Side-chain choices in a nanobody against a bacterial toxin

How can a binder grip a surface where greasy side chains lie among lysines, arginines and exposed backbone? Covering the hydrocarbon is generally favorable, but polar groups buried along with it need partners to replace the water they lose. This is the problem posed by a site on a bacterial toxin, approached here with a nanobody of 126 residues. All structures and binding effects described are computed predictions, with no experimental measurement behind them.

The target sequence is: MKPFRWSPEKNEIVKAERGMSFERIVVSIEAGGLLDILAHSNQAKYPGQRVLVVACDSYVYLVPFVEEEDYFFLKTVIPSRKATRDYLDQGETDAEK

The starting nanobody is: EVQLVESGGGLVQAGDSLRLSCTASGRSVDDLSVAWFRQAPGKEREFVSVILALFGLIDYADSVRGRFSISADSAKNTVYLQMNSLKPEDTAVYYCAVNDRYVDLGDESASVYQHWGQGTQVTVSS

The predicted pose of the binder on its target:
Amino acid sequence: MKPFRWSPEKNEIVKAERGMSFERIVVSIEAGGLLDILAHSNQAKYPGQRVLVVACDSYVYLVPFVEEEDYFFLKTVIPSRKATRDYLDQGETDAEK
Amino acid sequence: EVQLVESGGGLVQAGDSLRLSCTASGRSVDDLSVAWFRQAPGKEREFVSVILALFGLIDYADSVRGRFSISADSAKNTVYLQMNSLKPEDTAVYYCAVNDRYVDLGDESASVYQHWGQGTQVTVSS
């Protein structure tokens, strides 16, 4: 998997507004928290833009990103009650076993 | 300052379609969480749909899923709600609302939205 990059300024906004950071997202992905990767609904306007679906602390975060030649650039972190319901409430894990 | 104007409401028969428009000024709809809510007489405002257009993220209330679709046209700074297979229970004043931050996707609370339009009436006769 390509390394992840992000704007330090955006990371401060994500921390301040959502109590989350790109570092925590990456740690969650490395710990097996990547649940899915979604395509942007408007591929004609945004070709190659996708969204990471990441479980962290029993909640799901949507992380829009762009694939560059040598890295994935993470754009922001969006918490999602919908995705938490869709990915965690229907597919319980046995991680504690 | 964000201003929102809804249009496209009207009187239709059950089974008909309507398209509502929400035109924003002061901010780009790409930078906003843009939602539709509706309010029937004597009821609280009810979430209908939301779009975070820059990222292609969309949600719908279960009562409209499969019948309604939300979309954005950045050139016109407008969000549309296409309403198909309309039912009498869809009768309501429809409001568009925005948050200048990206809201939790799936948070259906009206209280997270900061700016509201004046509403457009949709009436569906049986």

Residues are numbered sequentially along each chain, without an antibody numbering scheme. The nanobody's CDR2 loop lies against target His40, Leu62, Pro64 and Ile78, while CDR3 follows the target from Ile78 to Lys82. Every substitution is in the nanobody. Each mutant is compared with the parent, the best design so far, and replaces it only by improving on it.

Changing arginine 101 to valine in CDR3 is expected to hurt. The arginine rests against Glu17 on a target helix and forms a salt bridge with it, whereas valine only grazes that residue. The lost pairing may contribute, although this mutant cannot separate the cost of removing arginine from that of introducing a branched, nonpolar side chain.

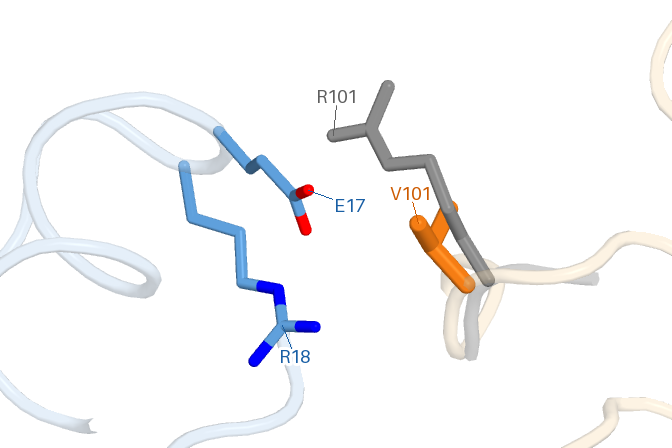
Arginine 101 to valine near target Glu17 and Arg18, with the old side chain in gray, the new one in orange and target residues in blue. Here and below, any dashes link polar atoms that lie close in one sampled model; a bond that most other predictions lack is treated as absent in the text.

For glycine 56 to serine in CDR2, the predicted effect is negative. The glycine makes a backbone hydrogen bond to target His40, and serine bonds to target Ser41 instead. Glycine allows close approaches and backbone angles that other residues resist, which may be worth more here than a hydroxyl.

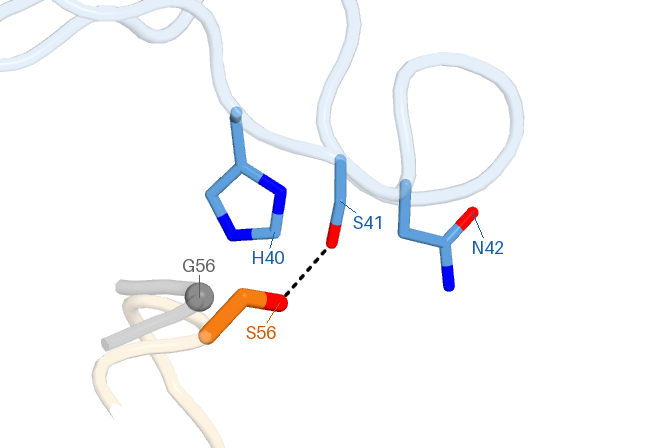
Glycine 56 to serine, with target His40, Ser41 and Asn42.

With isoleucine 58 to arginine, also in CDR2, predicted affinity is lower. Isoleucine has only a glancing contact with target Lys82, and arginine reaches a hydrogen bond with target Ser41. That gain does not explain the result, though adding positive charge near an already basic surface could carry a cost.

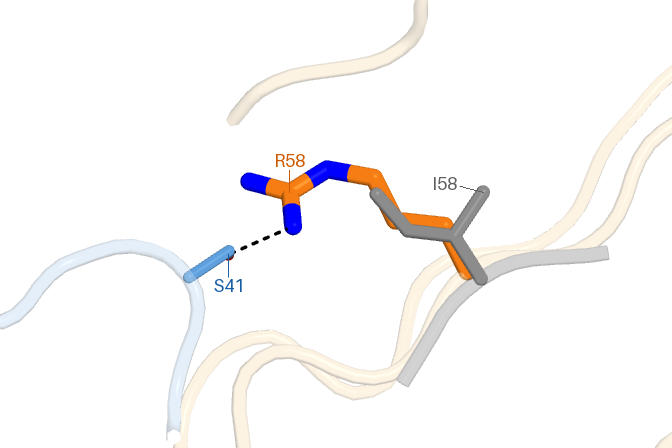
Isoleucine 58 to arginine, with target Ser41.

Combining leucine 54 to phenylalanine with phenylalanine 55 to leucine is predicted to be highly damaging. In the parent's CDR2, Leu54 lies against target Tyr46 and bonds through its backbone to target His40, while Phe55 nestles among target Pro64, Lys75, Thr76 and Ile78. The mutant cannot be placed reliably on the toxin, and this pair alone does not reveal which substitution is responsible.

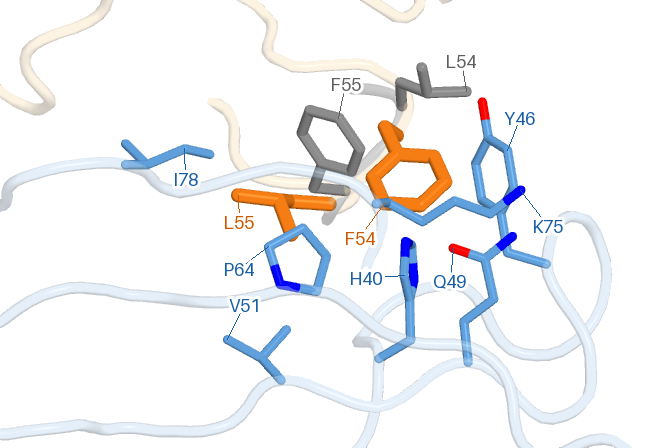
Leucine 54 to phenylalanine and phenylalanine 55 to leucine, with target residues including His40, Tyr46, Pro64 and Ile78.

Phenylalanine 55 to leucine together with arginine 101 to lysine is expected to hurt badly. Lysine keeps the charge that pairs with target Glu17, and leucine keeps a hydrophobic side chain for the patch around target Pro64. Conservative as both look, the modelled binding arrangement becomes too uncertain to read new contacts from it.

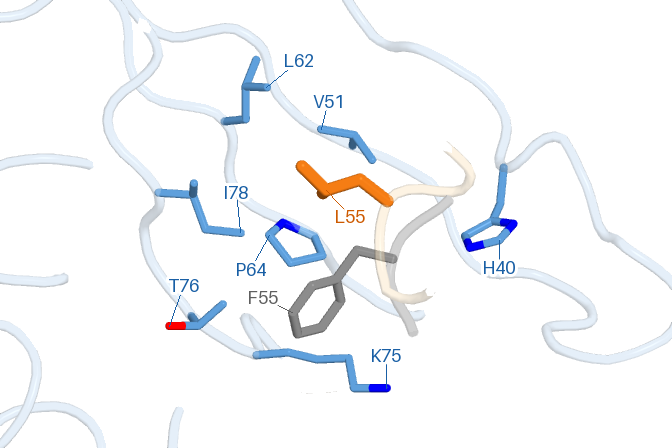
Phenylalanine 55 to leucine, from the mutant that also has lysine 101, with target residues including Pro64, Lys75, Thr76 and Ile78.

On its own, phenylalanine 55 to leucine has a strongly negative predicted effect. Again no dependable complex emerges, so this substitution could account for both preceding results without any contribution from its partners. The broad, flat ring probably fills the space between target Pro64 and Ile78 in a way that a smaller, branched side chain cannot.

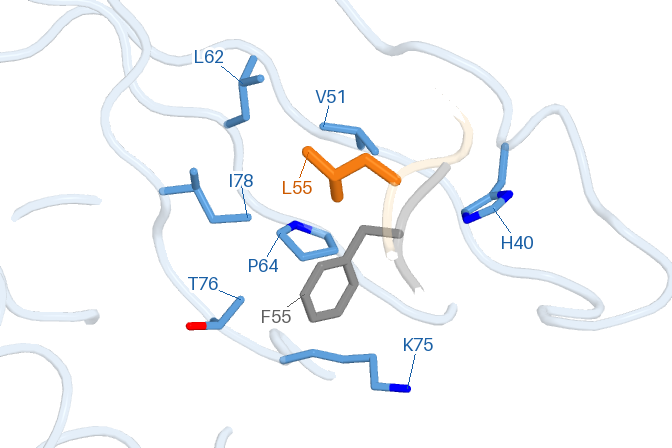
Phenylalanine 55 to leucine, with target residues including Val51, Leu62, Pro64 and Ile78.

Predicted affinity is much lower for leucine 105 to asparagine in CDR3. The leucine sits against target Leu62 and Ser80, and its backbone hydrogen-bonds with the target from Pro79 to Lys82. The mutant's position is unresolved. Asparagine has the same backbone groups, so a likely inference is that the hydrophobic side chain seats the loop where those bonds can form.

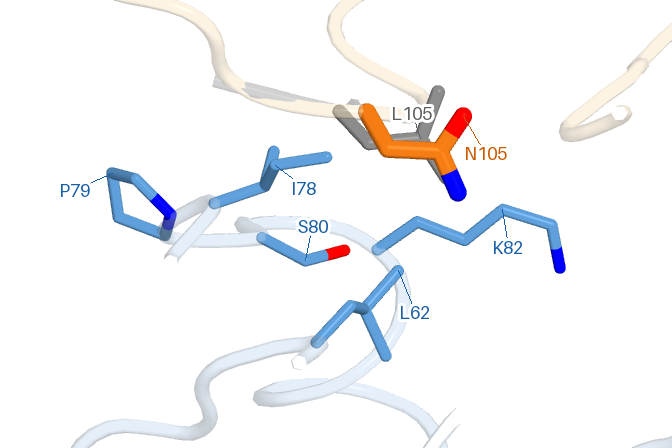
Leucine 105 to asparagine, with target Leu62, Ile78, Pro79, Ser80 and Lys82.

Tyrosine 102 to glycine is predicted to be severely damaging. The tyrosine ring covers target Ile78, and the mutant has no trustworthy placement. Glycine both removes that cover and makes CDR3 more flexible, and either could unsettle the interface.

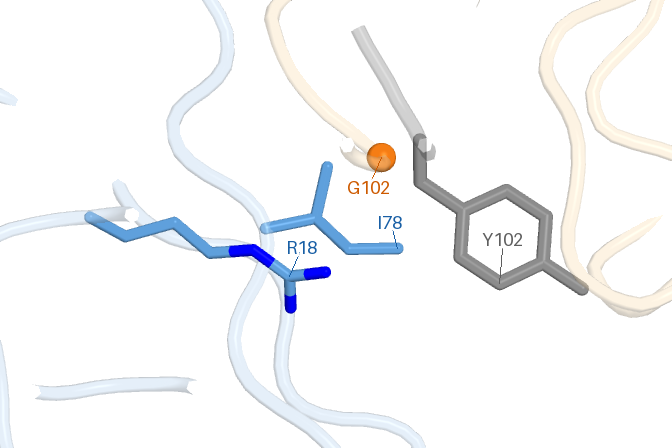
Tyrosine 102 to glycine, with target Arg18 and Ile78.

Glycine 56 to isoleucine is expected to hurt. Isoleucine presses against target His40 and Tyr46 in place of glycine's backbone hydrogen bond. Nanobody Leu54 loses its hold on those same residues, nanobody Asp30 loses its salt bridge to target Lys45, and framework Arg65 comes close to the like-charged target Lys82. The added bulk seems to displace its neighbors.

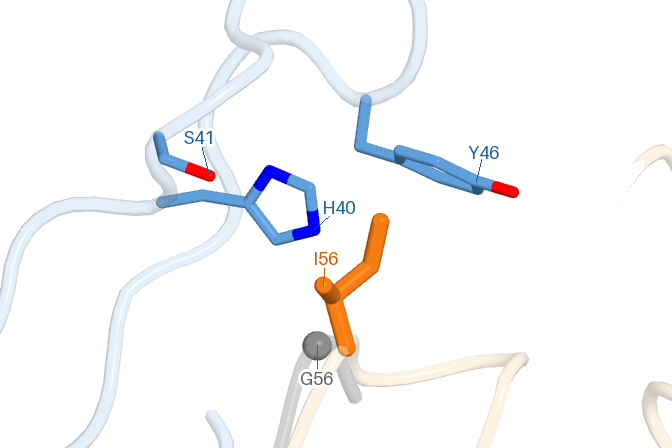
Glycine 56 to isoleucine, with target His40, Ser41 and Tyr46.

For aspartate 30 to isoleucine in CDR1, paired with glycine 106 to tyrosine in CDR3, the predicted effect is strongly negative. Isoleucine cannot keep the salt bridge to target Lys45, and tyrosine adds a large ring where glycine just brushes target Arg81 and Lys82. With the complex no longer well defined, neither can be singled out.

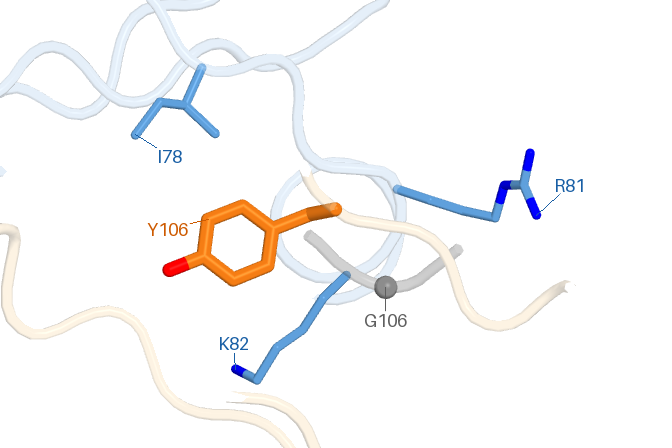
Glycine 106 to tyrosine, with the mutant laid onto the parent's pose beside target Ile78, Arg81 and Lys82.

Aspartate 107 to asparagine in CDR3 gives lower predicted affinity. Asparagine makes fuller contact with target Arg81 than aspartate does, but nanobody Arg65 again approaches target Lys82. A negative charge may be useful beside this basic helix even without a direct salt bridge.

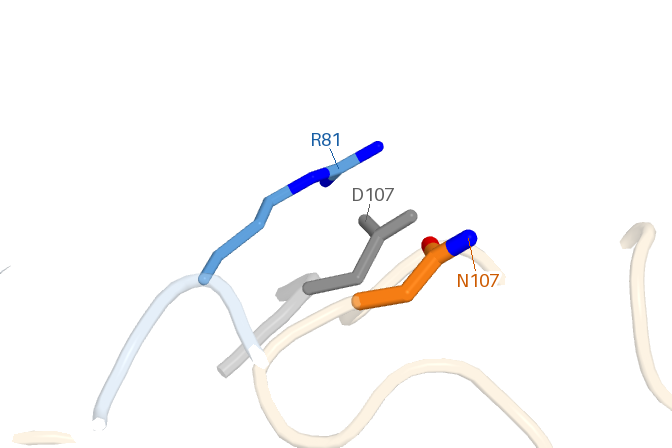
Aspartate 107 to asparagine, with target Arg81.

Leucine 54 to arginine combined with arginine 101 to asparagine is expected to help, and this mutant becomes the parent. Arg54 keeps the backbone hydrogen bond to target His40 but gives up leucine's contact with target Tyr46, while Asn101 scarcely reaches target Glu17. These losses do not explain the gain, and neither substitution can be credited alone. The salt bridge to Glu17 is evidently dispensable in this combination.

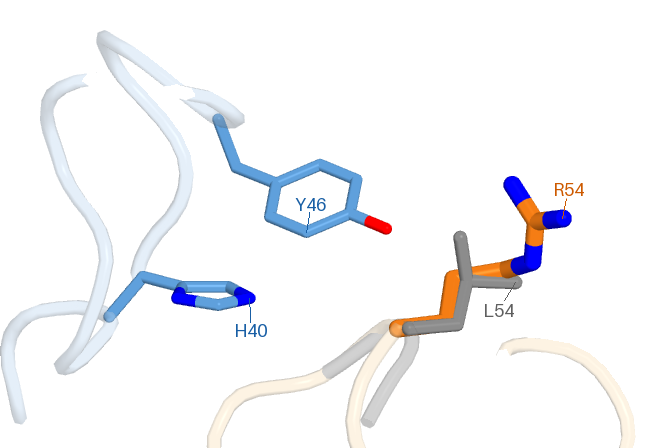
Leucine 54 to arginine, with target His40 and Tyr46.

Tyrosine 102 to tryptophan is predicted to be advantageous, and it is carried forward. Tryptophan still covers target Ile78 and adds a hydrogen bond involving the backbone with target Arg18, although nanobody Asp107 loses contact with target Arg81. Taken with the glycine mutant, this suggests that position 102 benefits from a large aromatic surface.

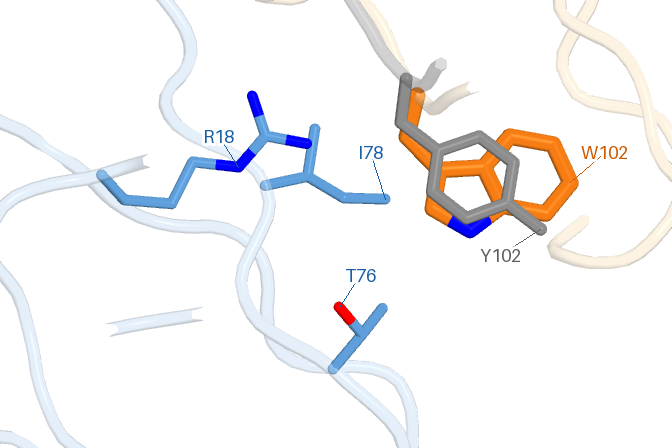
Tyrosine 102 to tryptophan, with target Arg18, Thr76 and Ile78.

Predicted affinity is far lower when glycine 56 to lysine accompanies aspartate 59 to glutamate in CDR2. In the parent, Gly56 bonds to target His40 and Asp59 lies against target Lys82, but the mutant's contacts cannot be established. Crowding at position 56 would fit the serine and isoleucine results, though the longer glutamate may also contribute.

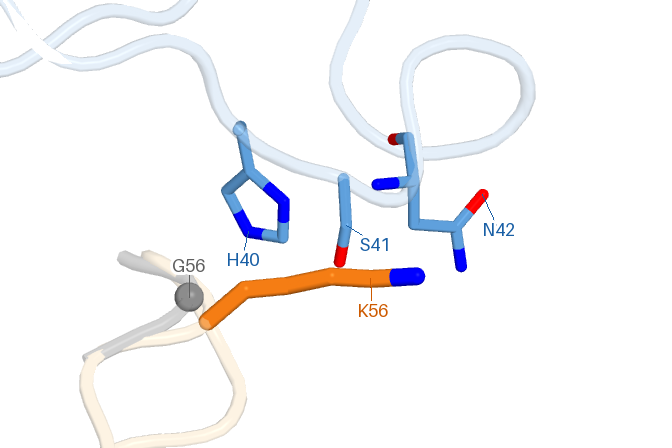
Glycine 56 to lysine, with the mutant laid onto the parent's pose beside target His40, Ser41 and Asn42.

For leucine 52 to tyrosine in CDR2, the predicted effect is positive, making this the new parent. Both side chains lean on target Ile78, but the surroundings shift. Nanobody Asp30 and framework Ser74 trade target Lys45 for Tyr46, nanobody Leu105 gains contact with target Lys82, and nanobody Arg54 loses its bond to target His40. The larger ring may seat the whole interface more favorably.

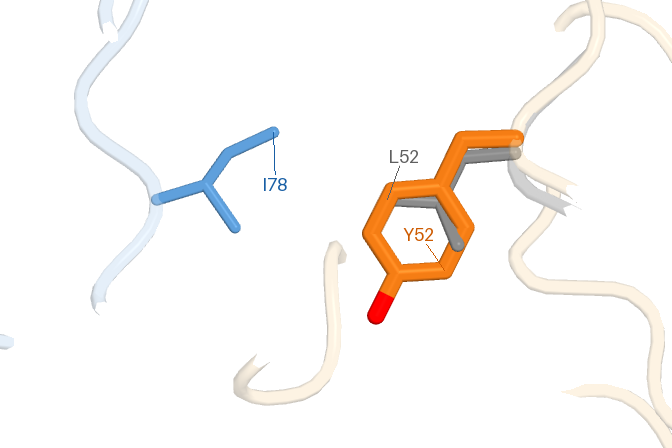
Leucine 52 to tyrosine, with target Ile78.

Alanine 53 to threonine, next door in CDR2, is expected to hurt considerably. The backbone hydrogen bond to target His40 survives. However, nanobody Asp30 and Ser74 leave target Tyr46, with Asp30 returning to target Lys45. Target Lys82 loses nanobody Leu105 and has nanobody Arg65 nearby instead. The branched side chain appears to undo much of the parent's arrangement.

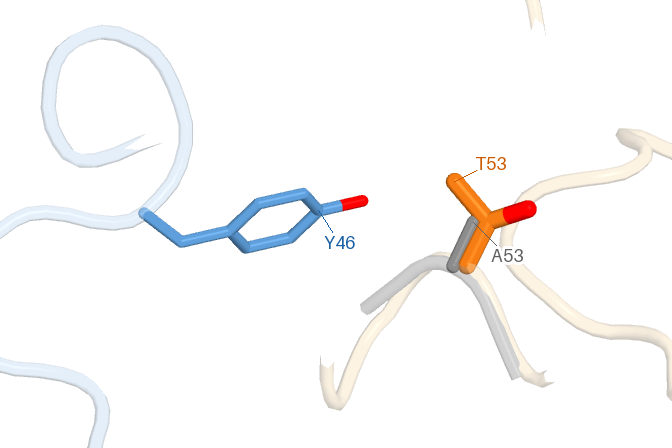
Alanine 53 to threonine, with target Tyr46.

Aspartate 30 to leucine is predicted to be very damaging. Leucine still touches target Tyr46 but cannot hydrogen-bond to it as aspartate does. Nanobody Ser74 switches back to target Lys45 and nanobody Leu105 loses target Lys82, while nanobody Trp102 gains contact with target Arg18. This edge of the site seems to need a polar partner.

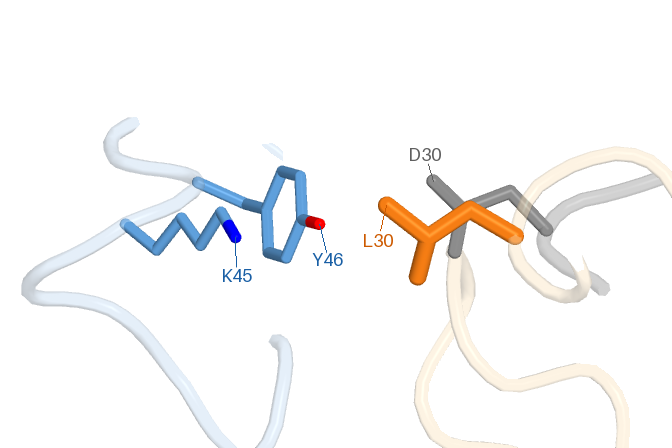
Aspartate 30 to leucine, with target Lys45 and Tyr46.

In the current parent, phenylalanine 55 to leucine gives much lower predicted affinity. The ring now lies among target Gln49, Pro64, Thr76 and Ile78, and its replacement once more leaves the binding geometry uncertain. The aromatics added at 52 and 102 apparently cannot stand in for it.

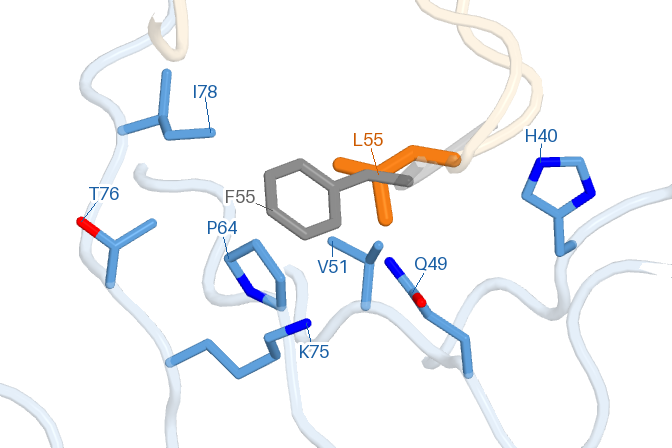
Phenylalanine 55 to leucine, with target residues including Gln49, Pro64, Thr76 and Ile78.

The best design overall carries leucine 52 to tyrosine, leucine 54 to arginine, arginine 101 to asparagine and tyrosine 102 to tryptophan. Its interface is modelled with confidence, and its predicted affinity is far higher than that of the starting nanobody.

Its sequence is: EVQLVESGGGLVQAGDSLRLSCTASGRSVDDLSVAWFRQAPGKEREFVSVIYARFGLIDYADSVRGRFSISADSAKNTVYLQMNSLKPEDTAVYYCAVNDNWVDLGDESASVYQHWGQGTQVTVSS

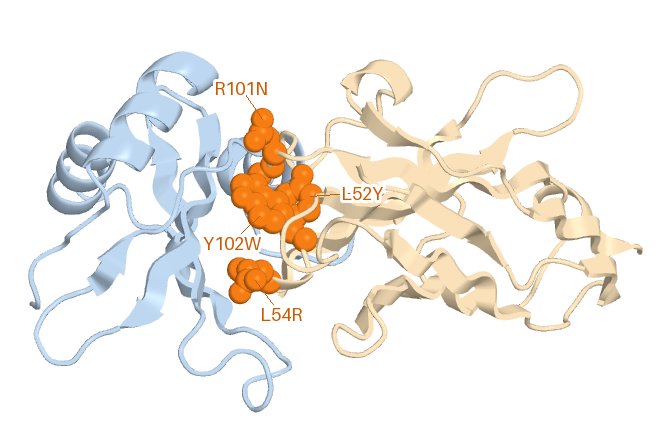
The final complex, with the target in pale blue, the nanobody in pale orange and side chains that differ from the start as orange spheres.

The predictions favor a binder that surrounds target Ile78 with aromatic rings, here Tyr52, Phe55 and Trp102. They also favor hydrophobic Leu105 against target Leu62, with its backbone bonded along target Pro79 to Lys82. Nanobody Leu57 also touches target Leu62, and nanobody Asp104 hydrogen-bonds to target Tyr59 and the Arg81 backbone, but neither position is varied here.

Around that core, the predictions prefer small residues, Ala53 and Gly56, where the nanobody backbone meets target His40. They prefer aspartate at 30, facing target Tyr46, and at 107, near target Arg81. They count against shrinking the rings, making position 105 polar or position 30 greasy, and enlarging 53 or 56. Positive charge near the target's basic helix merits caution, although even the best design has Arg65 close to target Arg85. A new hydrogen bond or salt bridge is a poor guide by itself, so each should be weighed against what the rest of the modelled interface gives up.